Engineer: What surface does this minibinder cover on the DUF4442 domain-containing protein from Halochromatium glycolicum?

The target sequence is MAPPLQPLQLVRVSMEITSVAFIAQVGITKDRAGRLTLDCDDSVKSHVQTIHSGALFTLAEAASGEALRVRFSALADQVVPVIRDAEITYRQPATSAVTAFPAISDDAIRTFEQRFARKGRATIEVEVEVTDQRGVVVCSGRFKWLVWEQSTTVGVSGGSAGPLPSLGPLRIASDIARDAPDDAA

The starting binder is SKNERRLIRILIVIIEKLIELREKGVTDDDELKEELMEAAKKKIEEDEPDEEDSEDDNDFLEYLAGMFIQLFVKYDNEFLEKAKEKLEKELQ

Structure prediction before any mutation:
Amino acid sequence: MAPPLQPLQLVRVSMEITSVAFIAQVGITKDRAGRLTLDCDDSVKSHVQTIHSGALFTLAEAASGEALRVRFSALADQVVPVIRDAEITYRQPATSAVTAFPAISDDAIRTFEQRFARKGRATIEVEVEVTDQRGVVVCSGRFKWLVWEQSTTVGVSGGSAGPLPSLGPLRIASDIARDAPDDAA
Amino acid sequence: SKNERRLIRILIVIIEKLIELREKGVTDDDELKEELMEAAKKKIEEDEPDEEDSEDDNDFLEYLAGMFIQLFVKYDNEFLEKAKEKLEKELQ
């Protein structure tokens, strides 16, 4: 009955972001240019007819991860991205459909590529602006992602539901549980 | 790979420190986290002297320490010793 333990990391580089259950439930979709959008529907509105701040945060975070996936697509099945820090500022009420515009600076890209190539791990910051259809910025944020190299054997199965961690505590515990006596907790 | 072996060495150091801290009776999560990060950072400095990237390493180690404290809560030192031995075999 109980499903297996899921990894603490819920973001997978190879997964289409709009197919993630929570993202789809919020109603985030892609426009023709591939940018993430969110309509001002009843499902995401506050009682004052503006898009709820939690939906705006979800849109911005998803867009930041999507920007990394697109920019570093050659790494897609080789990495585990984890959100480590986020800062968001809500600037104007969102009363209509909104679109997220992520940006990664050239310096951030260069630093990430150098560190990841050398150590197999690095952080990278993505900036996101969320605008309505008139170009008004309704919120903006900065999202710091930790990206680390994973085992390719785990990455093959991660195209759908949450991936298993390659060498994290959950994998270590799972490996030992297979070999250990049944008297452990 | 070289980076996988480096990660395994860091994980071994973290497990060794957890065993030590349990034997000393340390149970405070903040103290556990600080000690794990200090031990792991020292190992990184020994194995990876080519670049000082302390901010990225601090984020990486904080994430690892948080995950490994969950093992400390769930399992005893006998389990942790077995985890260490398994990781040591992978370095062979």

Analyst: It covers several strands, a basic helix beside them, and another helix near the target's C-terminus. All structures here are modeled, so every effect on binding is a prediction.

Engineer: What does E55Y+Y63D do to the starting design?

Analyst: It is predicted to destabilize the complex, and the pair is dropped. In binder helix 3, Glu55 has no lasting contact, while Tyr63 rests on the target's Val82, Arg84 and Leu146. Aspartate may cover that partly nonpolar patch poorly, but the variant cannot be placed reliably, so its contacts are unknown.

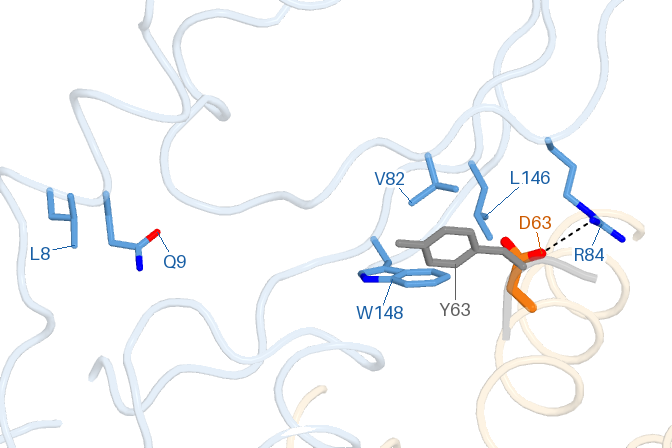
Y63D near target Val82, Arg84, Leu146 and Trp148, with the old side chain gray, the new one orange and target residues blue. Throughout, dashed lines are the polar contacts of just the one model drawn; the text goes by what most predictions agree on, which may be fewer bonds.

Engineer: How about L7N in helix 1?

Analyst: Predicted affinity rises, and this becomes the working design. Leu7 has no stable partner. Asn7 hydrogen-bonds to target Arg121 and the backbones of Gly120 and Glu149, and touches Trp148. Its short amide can both donate and accept hydrogen bonds, which probably suits these exposed backbone groups. Binder Ser1 and Asn3 also gain hydrogen bonds, though Glu48 loses its salt bridge to target Lys119.

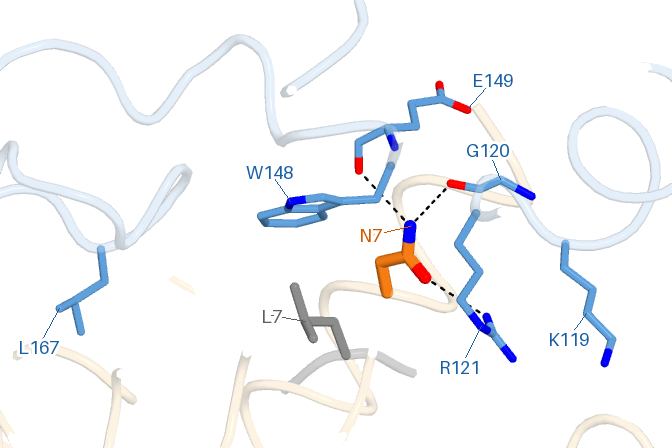
L7N with target Gly120, Arg121, Trp148 and Glu149.

Engineer: What happens with I8N+D56E?

Analyst: Predicted affinity is essentially unchanged, so neither is kept. Binder Ile8 only grazes target Ser151, and Asn8 finds no partner. In helix 3, Glu56 reproduces Asp56's salt bridge to target Arg115 and hydrogen bonds to Thr123, suggesting either acid fits.

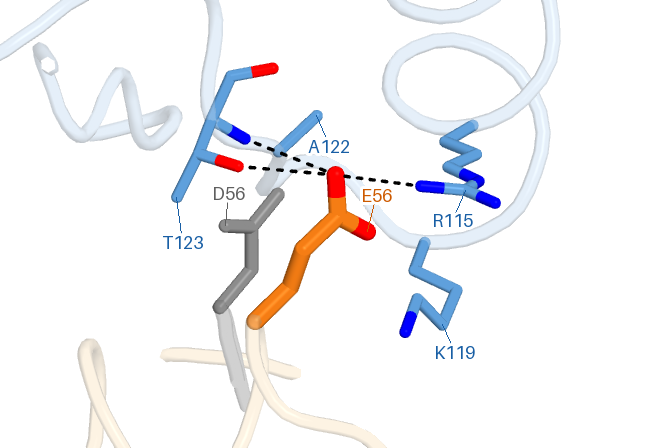
D56E with target Arg115, Ala122 and Thr123.

Engineer: And D59E+E90Q?

Analyst: The pair is expected to enhance affinity and joins the working design. In helix 3, Asp59 pairs with target Lys144, whereas the longer Glu59 reaches Arg84 as well. In helix 4, Gln90 gives up Glu90's hydrogen bond to target Thr153. The added salt bridge is a plausible cause, but the mutations are not separated.

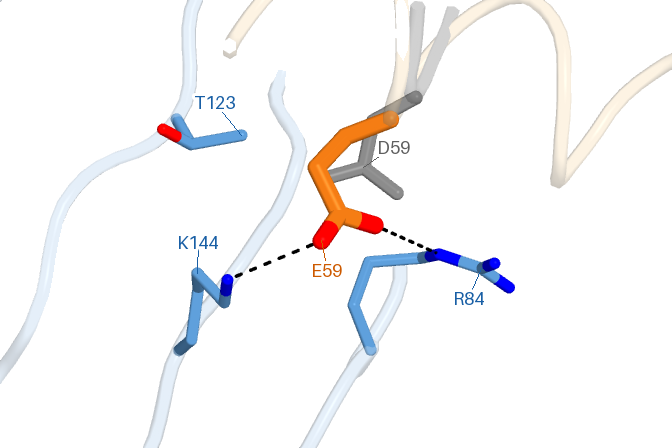
D59E with target Arg84, Thr123 and Lys144.

Engineer: Where does D56E+Y63E lead?

Analyst: Predicted affinity falls sharply, and the working design stands. Binder Glu56 again preserves the aspartate's contacts. Glu63 forms a salt bridge with target Arg84 but loses the tyrosine's contact with Leu146, while binder Asn7 and Leu11 leave target Trp148. Since D56E appears tolerated in the earlier pair, I suspect that a charge cannot make up for the missing ring.

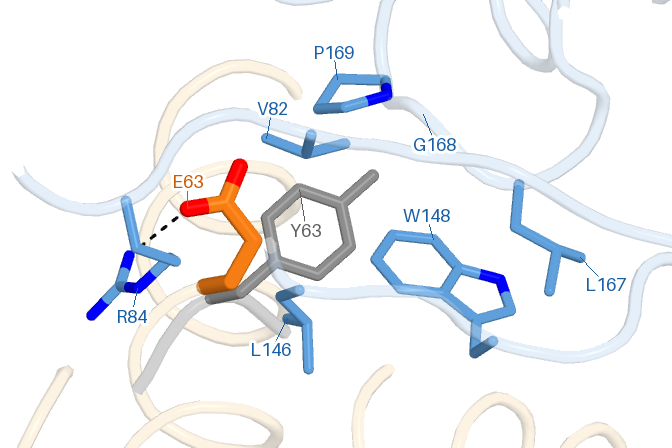
Y63E with target Val82, Arg84, Leu146 and Trp148.

Engineer: What about E51D, in the loop before helix 3?

Analyst: It is about level by the score and is not adopted. Binder Glu51 pairs with target Arg118 and leans on Lys119, while Asp51 pairs with Lys119 instead. One salt bridge seems as useful as the other here.

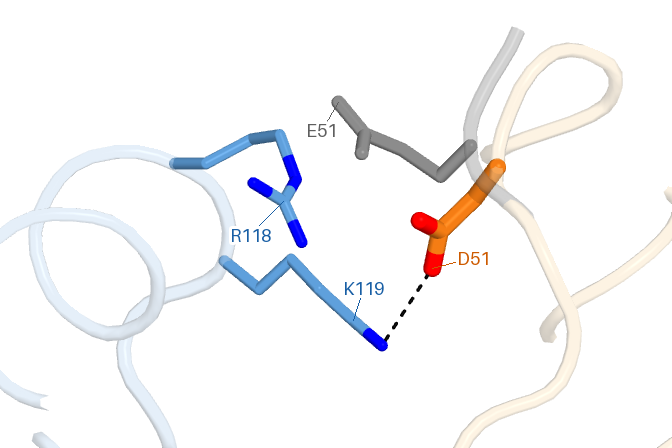
E51D with target Arg118 and Lys119.

Engineer: How does E62Y+Y63Q fare?

Analyst: It is much less likely to bind, by the model, and is discarded. Binder Glu62 only brushes target Arg84, but Tyr63 spans Val82, Arg84, Leu146 and Trp148. No dependable binding arrangement emerges for the variant. A tyrosine next door apparently cannot substitute, although both changes could contribute.

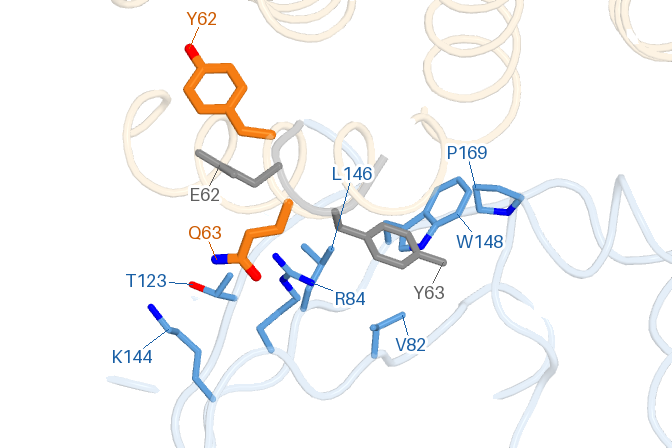
E62Y+Y63Q laid onto the earlier design's pose, with target Val82, Arg84, Leu146 and Trp148.

Engineer: What comes of M67E+A83M?

Analyst: These are predicted to stabilize the complex, and both carry forward. In helix 3, Glu67 retains methionine's contacts with target Pro169 and Leu170 and adds a hydrogen bond to the Leu170 backbone. That is near the start of a helix, where free backbone NH groups often suit a carboxylate. In helix 4, Ala83 hardly reaches the target, whereas Met83 lies against its Pro169, Ile172, Ala173 and Ile176. Either change could help.

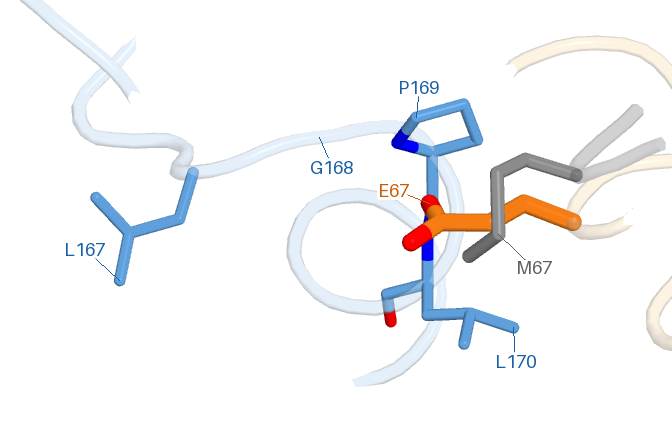
M67E with target Gly168, Pro169 and Leu170.

Engineer: And I8K+F79I+Q90E?

Analyst: This design is superior by the score and becomes the working design. Binder Lys8 gains a hydrogen bond to the backbone of target Ser151, and the restored Glu90 forms one with Thr152. In helix 4, Ile79 keeps phenylalanine's contacts with target Ile176 and Ala177 but not Ala173. The new polar contacts may help, though no mutation can be credited alone.

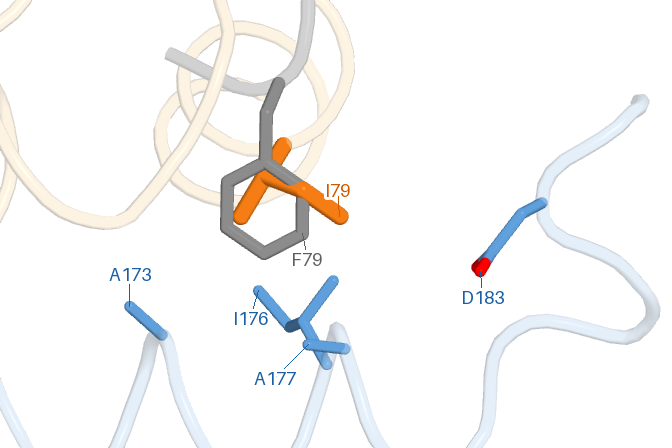
F79I with target Ala173, Ile176 and Ala177.

Engineer: Does A40G matter?

Analyst: Expected affinity hardly moves, and alanine stays. Position 40, in binder helix 2, contacts the target with neither residue. Binder Lys86 and Glu90 lose their hydrogen bonds to target Thr152, suggesting those bonds contribute little.

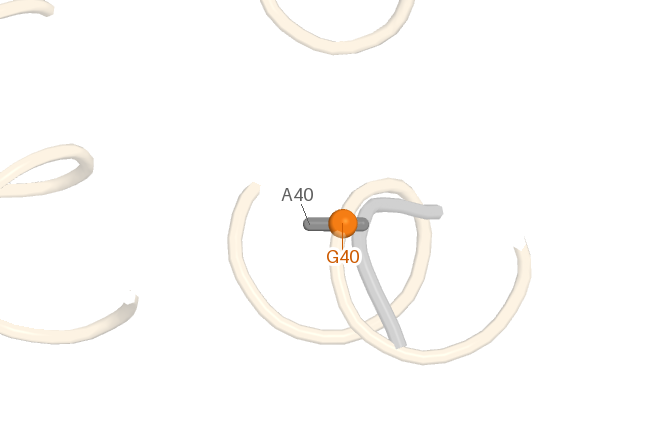
A40G, with no target residue close enough to be drawn.

Engineer: What does E4D+E51R+K86Q do?

Analyst: The combination is expected to reduce affinity and is set aside. In helix 1, Asp4 keeps Glu4's hydrogen bonds to target Ser151 but loses contact with Gln150. Binder Arg51 forfeits the salt bridge to target Arg118 and puts positive charge beside a basic patch. Binder Gln86 loses lysine's contacts with target Thr152 and Ile172. Any of these could contribute.

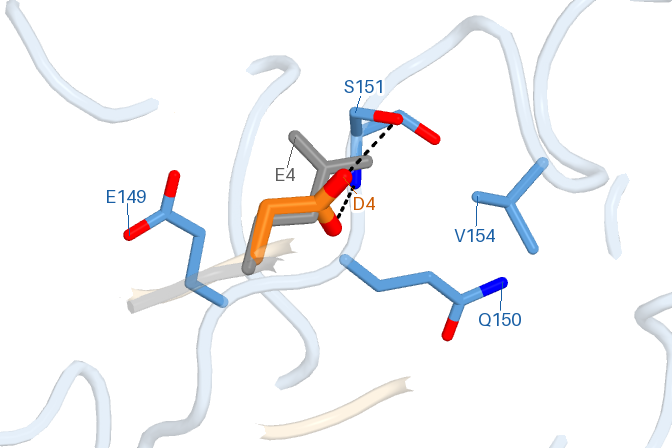
E4D with target Glu149, Gln150 and Ser151, the old binder laid onto the new pose.

Engineer: How about F68I in helix 3?

Analyst: Predicted affinity falls, so Phe68 remains. Both residues touch target Pro169, but binder Leu11 loses target Trp148, and binder Lys8 and Glu67 lose their hydrogen bonds to the target backbone. Aromatic rings often fit well against proline, and this one may also support the neighboring contacts.

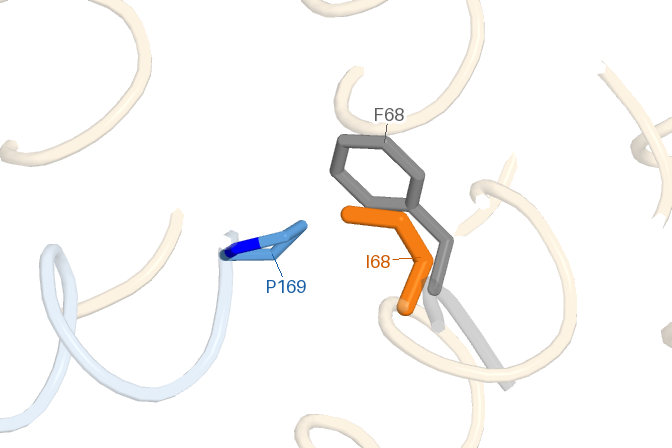
F68I with target Pro169.

Engineer: And L11F in helix 1?

Analyst: That design is inferior by the score, so Leu11 stays. Phe11 keeps leucine's contact with target Trp148 and adds Pro169. However, binder Asn7 loses its hydrogen bonds to target Gly120 and Arg121, and binder Lys8 loses its bond to Ser151. The larger ring may nudge helix 1 out of position.

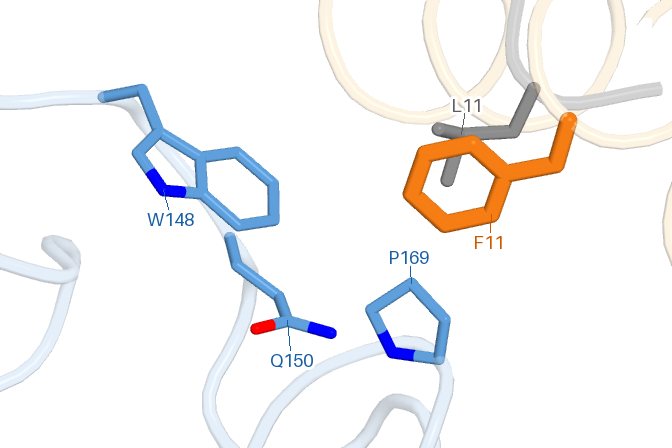
L11F with target Trp148, Gln150 and Pro169.

Engineer: What is the effect of N7K+E48D?

Analyst: It is predicted to destabilize the complex severely and is not retained. Binder Lys7 still contacts target Trp148 and the Glu149 backbone, but lacks asparagine's bonds to Gly120 and Arg121. Lysine cannot accept a hydrogen bond with its side chain, and Arg121 may repel it. In the binder loop, Asp48 pairs with target Arg118 where Glu48 pairs with Arg121. Both mutations thus give up Arg121, and their shares are unclear.

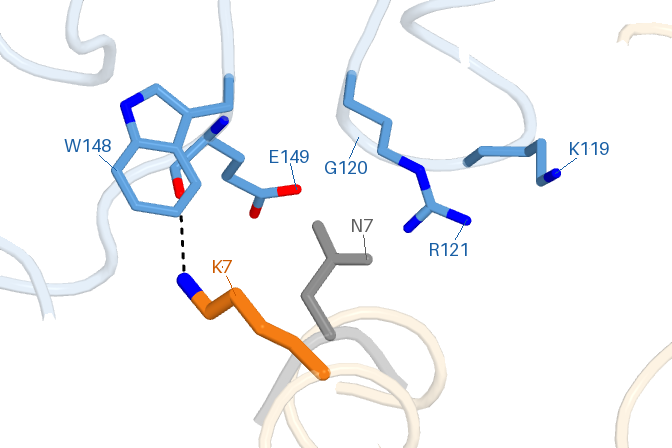
N7K with target Gly120, Arg121, Trp148 and Glu149.

Engineer: What about D53F+S54T in that loop?

Analyst: The pair makes the design more likely to bind, by the model, and enters the working design. Neither residue at binder position 53 holds a target contact, and Thr54 only skims target Lys119, as serine does. Binder Glu4 gains contact with target Ser151, but the contacts do not really explain the result.

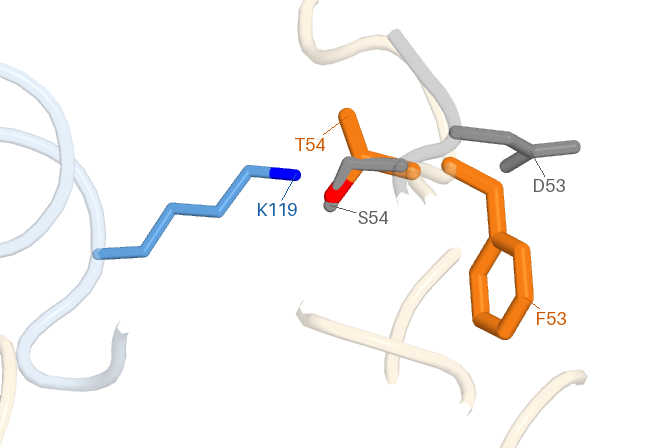
D53F+S54T with target Lys119.

Engineer: How does D57W+E62W+L71M compare?

Analyst: Predicted affinity drops steeply, and none of these helix 3 mutations is kept. Binder Asp57 forms salt bridges with target Lys119 and Arg121, which tryptophan cannot do. Binder Glu62 is peripheral, while Leu71 lies on target Pro169, Leu170 and Ala173. Lost charge and added bulk are plausible causes, but the variant's placement is too uncertain to tell.

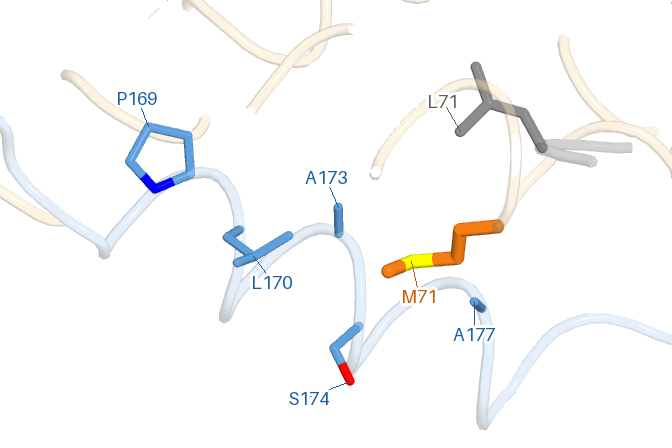
L71M with target Pro169, Leu170 and Ala173.

Engineer: And E4P+L64I?

Analyst: They are expected to reduce affinity, leaving the working design unchanged. Binder Pro4 removes a negative charge near target Glu149, but loses Glu4's hydrogen bonds to Ser151, and binder Ser1 loses its bond to Glu149. In helix 3, Ile64 sits more firmly on target Trp148 and Pro169 than leucine does. The lost hydrogen bonds may outweigh that contact, though neither mutation is isolated.

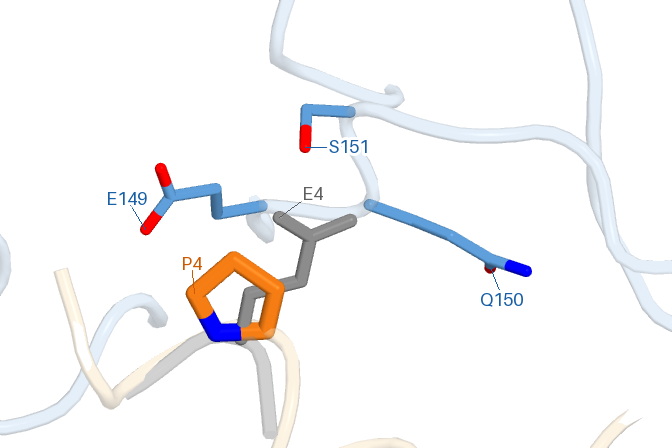
E4P with target Glu149, Gln150 and Ser151.

Engineer: Which design comes out best overall?

Analyst: The one carrying L7N+I8K+D53F+S54T+D59E+M67E+F79I+A83M, with position 90 back at glutamate. It is far superior to the start by the score, and its interface is modeled with confidence.

Its sequence is SKNERRNKRILIVIIEKLIELREKGVTDDDELKEELMEAAKKKIEEDEPDEEFTEDDNEFLEYLAGEFIQLFVKYDNEILEKMKEKLEKELQ

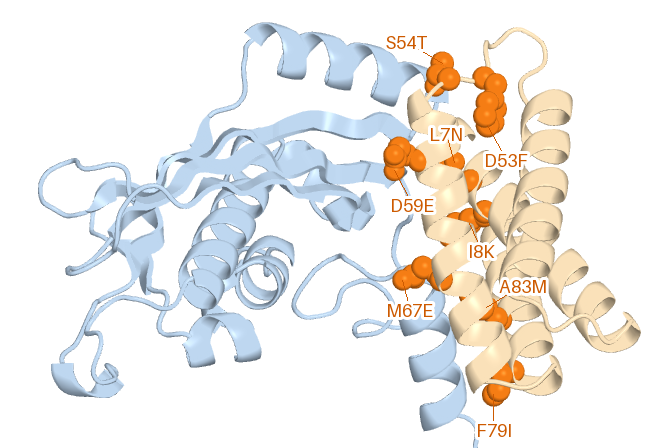
The whole final complex, with the target pale blue, the binder pale orange and side chains that differ from the start as orange spheres.

Engineer: So what does this target want from a binder?

Analyst: The predictions favor acids facing its basic surface: binder Glu48, Glu51, Asp56 and Asp57 against target Arg115, Arg118, Lys119 and Arg121, and binder Glu59 between target Arg84 and Lys144. Either acid seems acceptable at 51 and 56.

They favor aromatic cover on the strands, with binder Phe60 and Tyr63 over target Leu146 and Trp148. In binder helix 1, the best-supported choice is Asn7, hydrogen-bonding to the target backbone, with Glu4 bonding to target Ser151 and a modestly sized Leu11 on Trp148. Along the target's Pro169 to Ala177 helix, the favored design offers nonpolar Phe68, Leu71, Ile79 and Met83, plus Glu67 to meet the backbone.

The predictions argue against Phe11 and Ile68. From combined mutations, they also caution against replacing Tyr63 with a nonaromatic polar residue, putting lysine at 7 or arginine at 51, introducing proline at 4, or exchanging Asp57 for a bulky neutral side chain.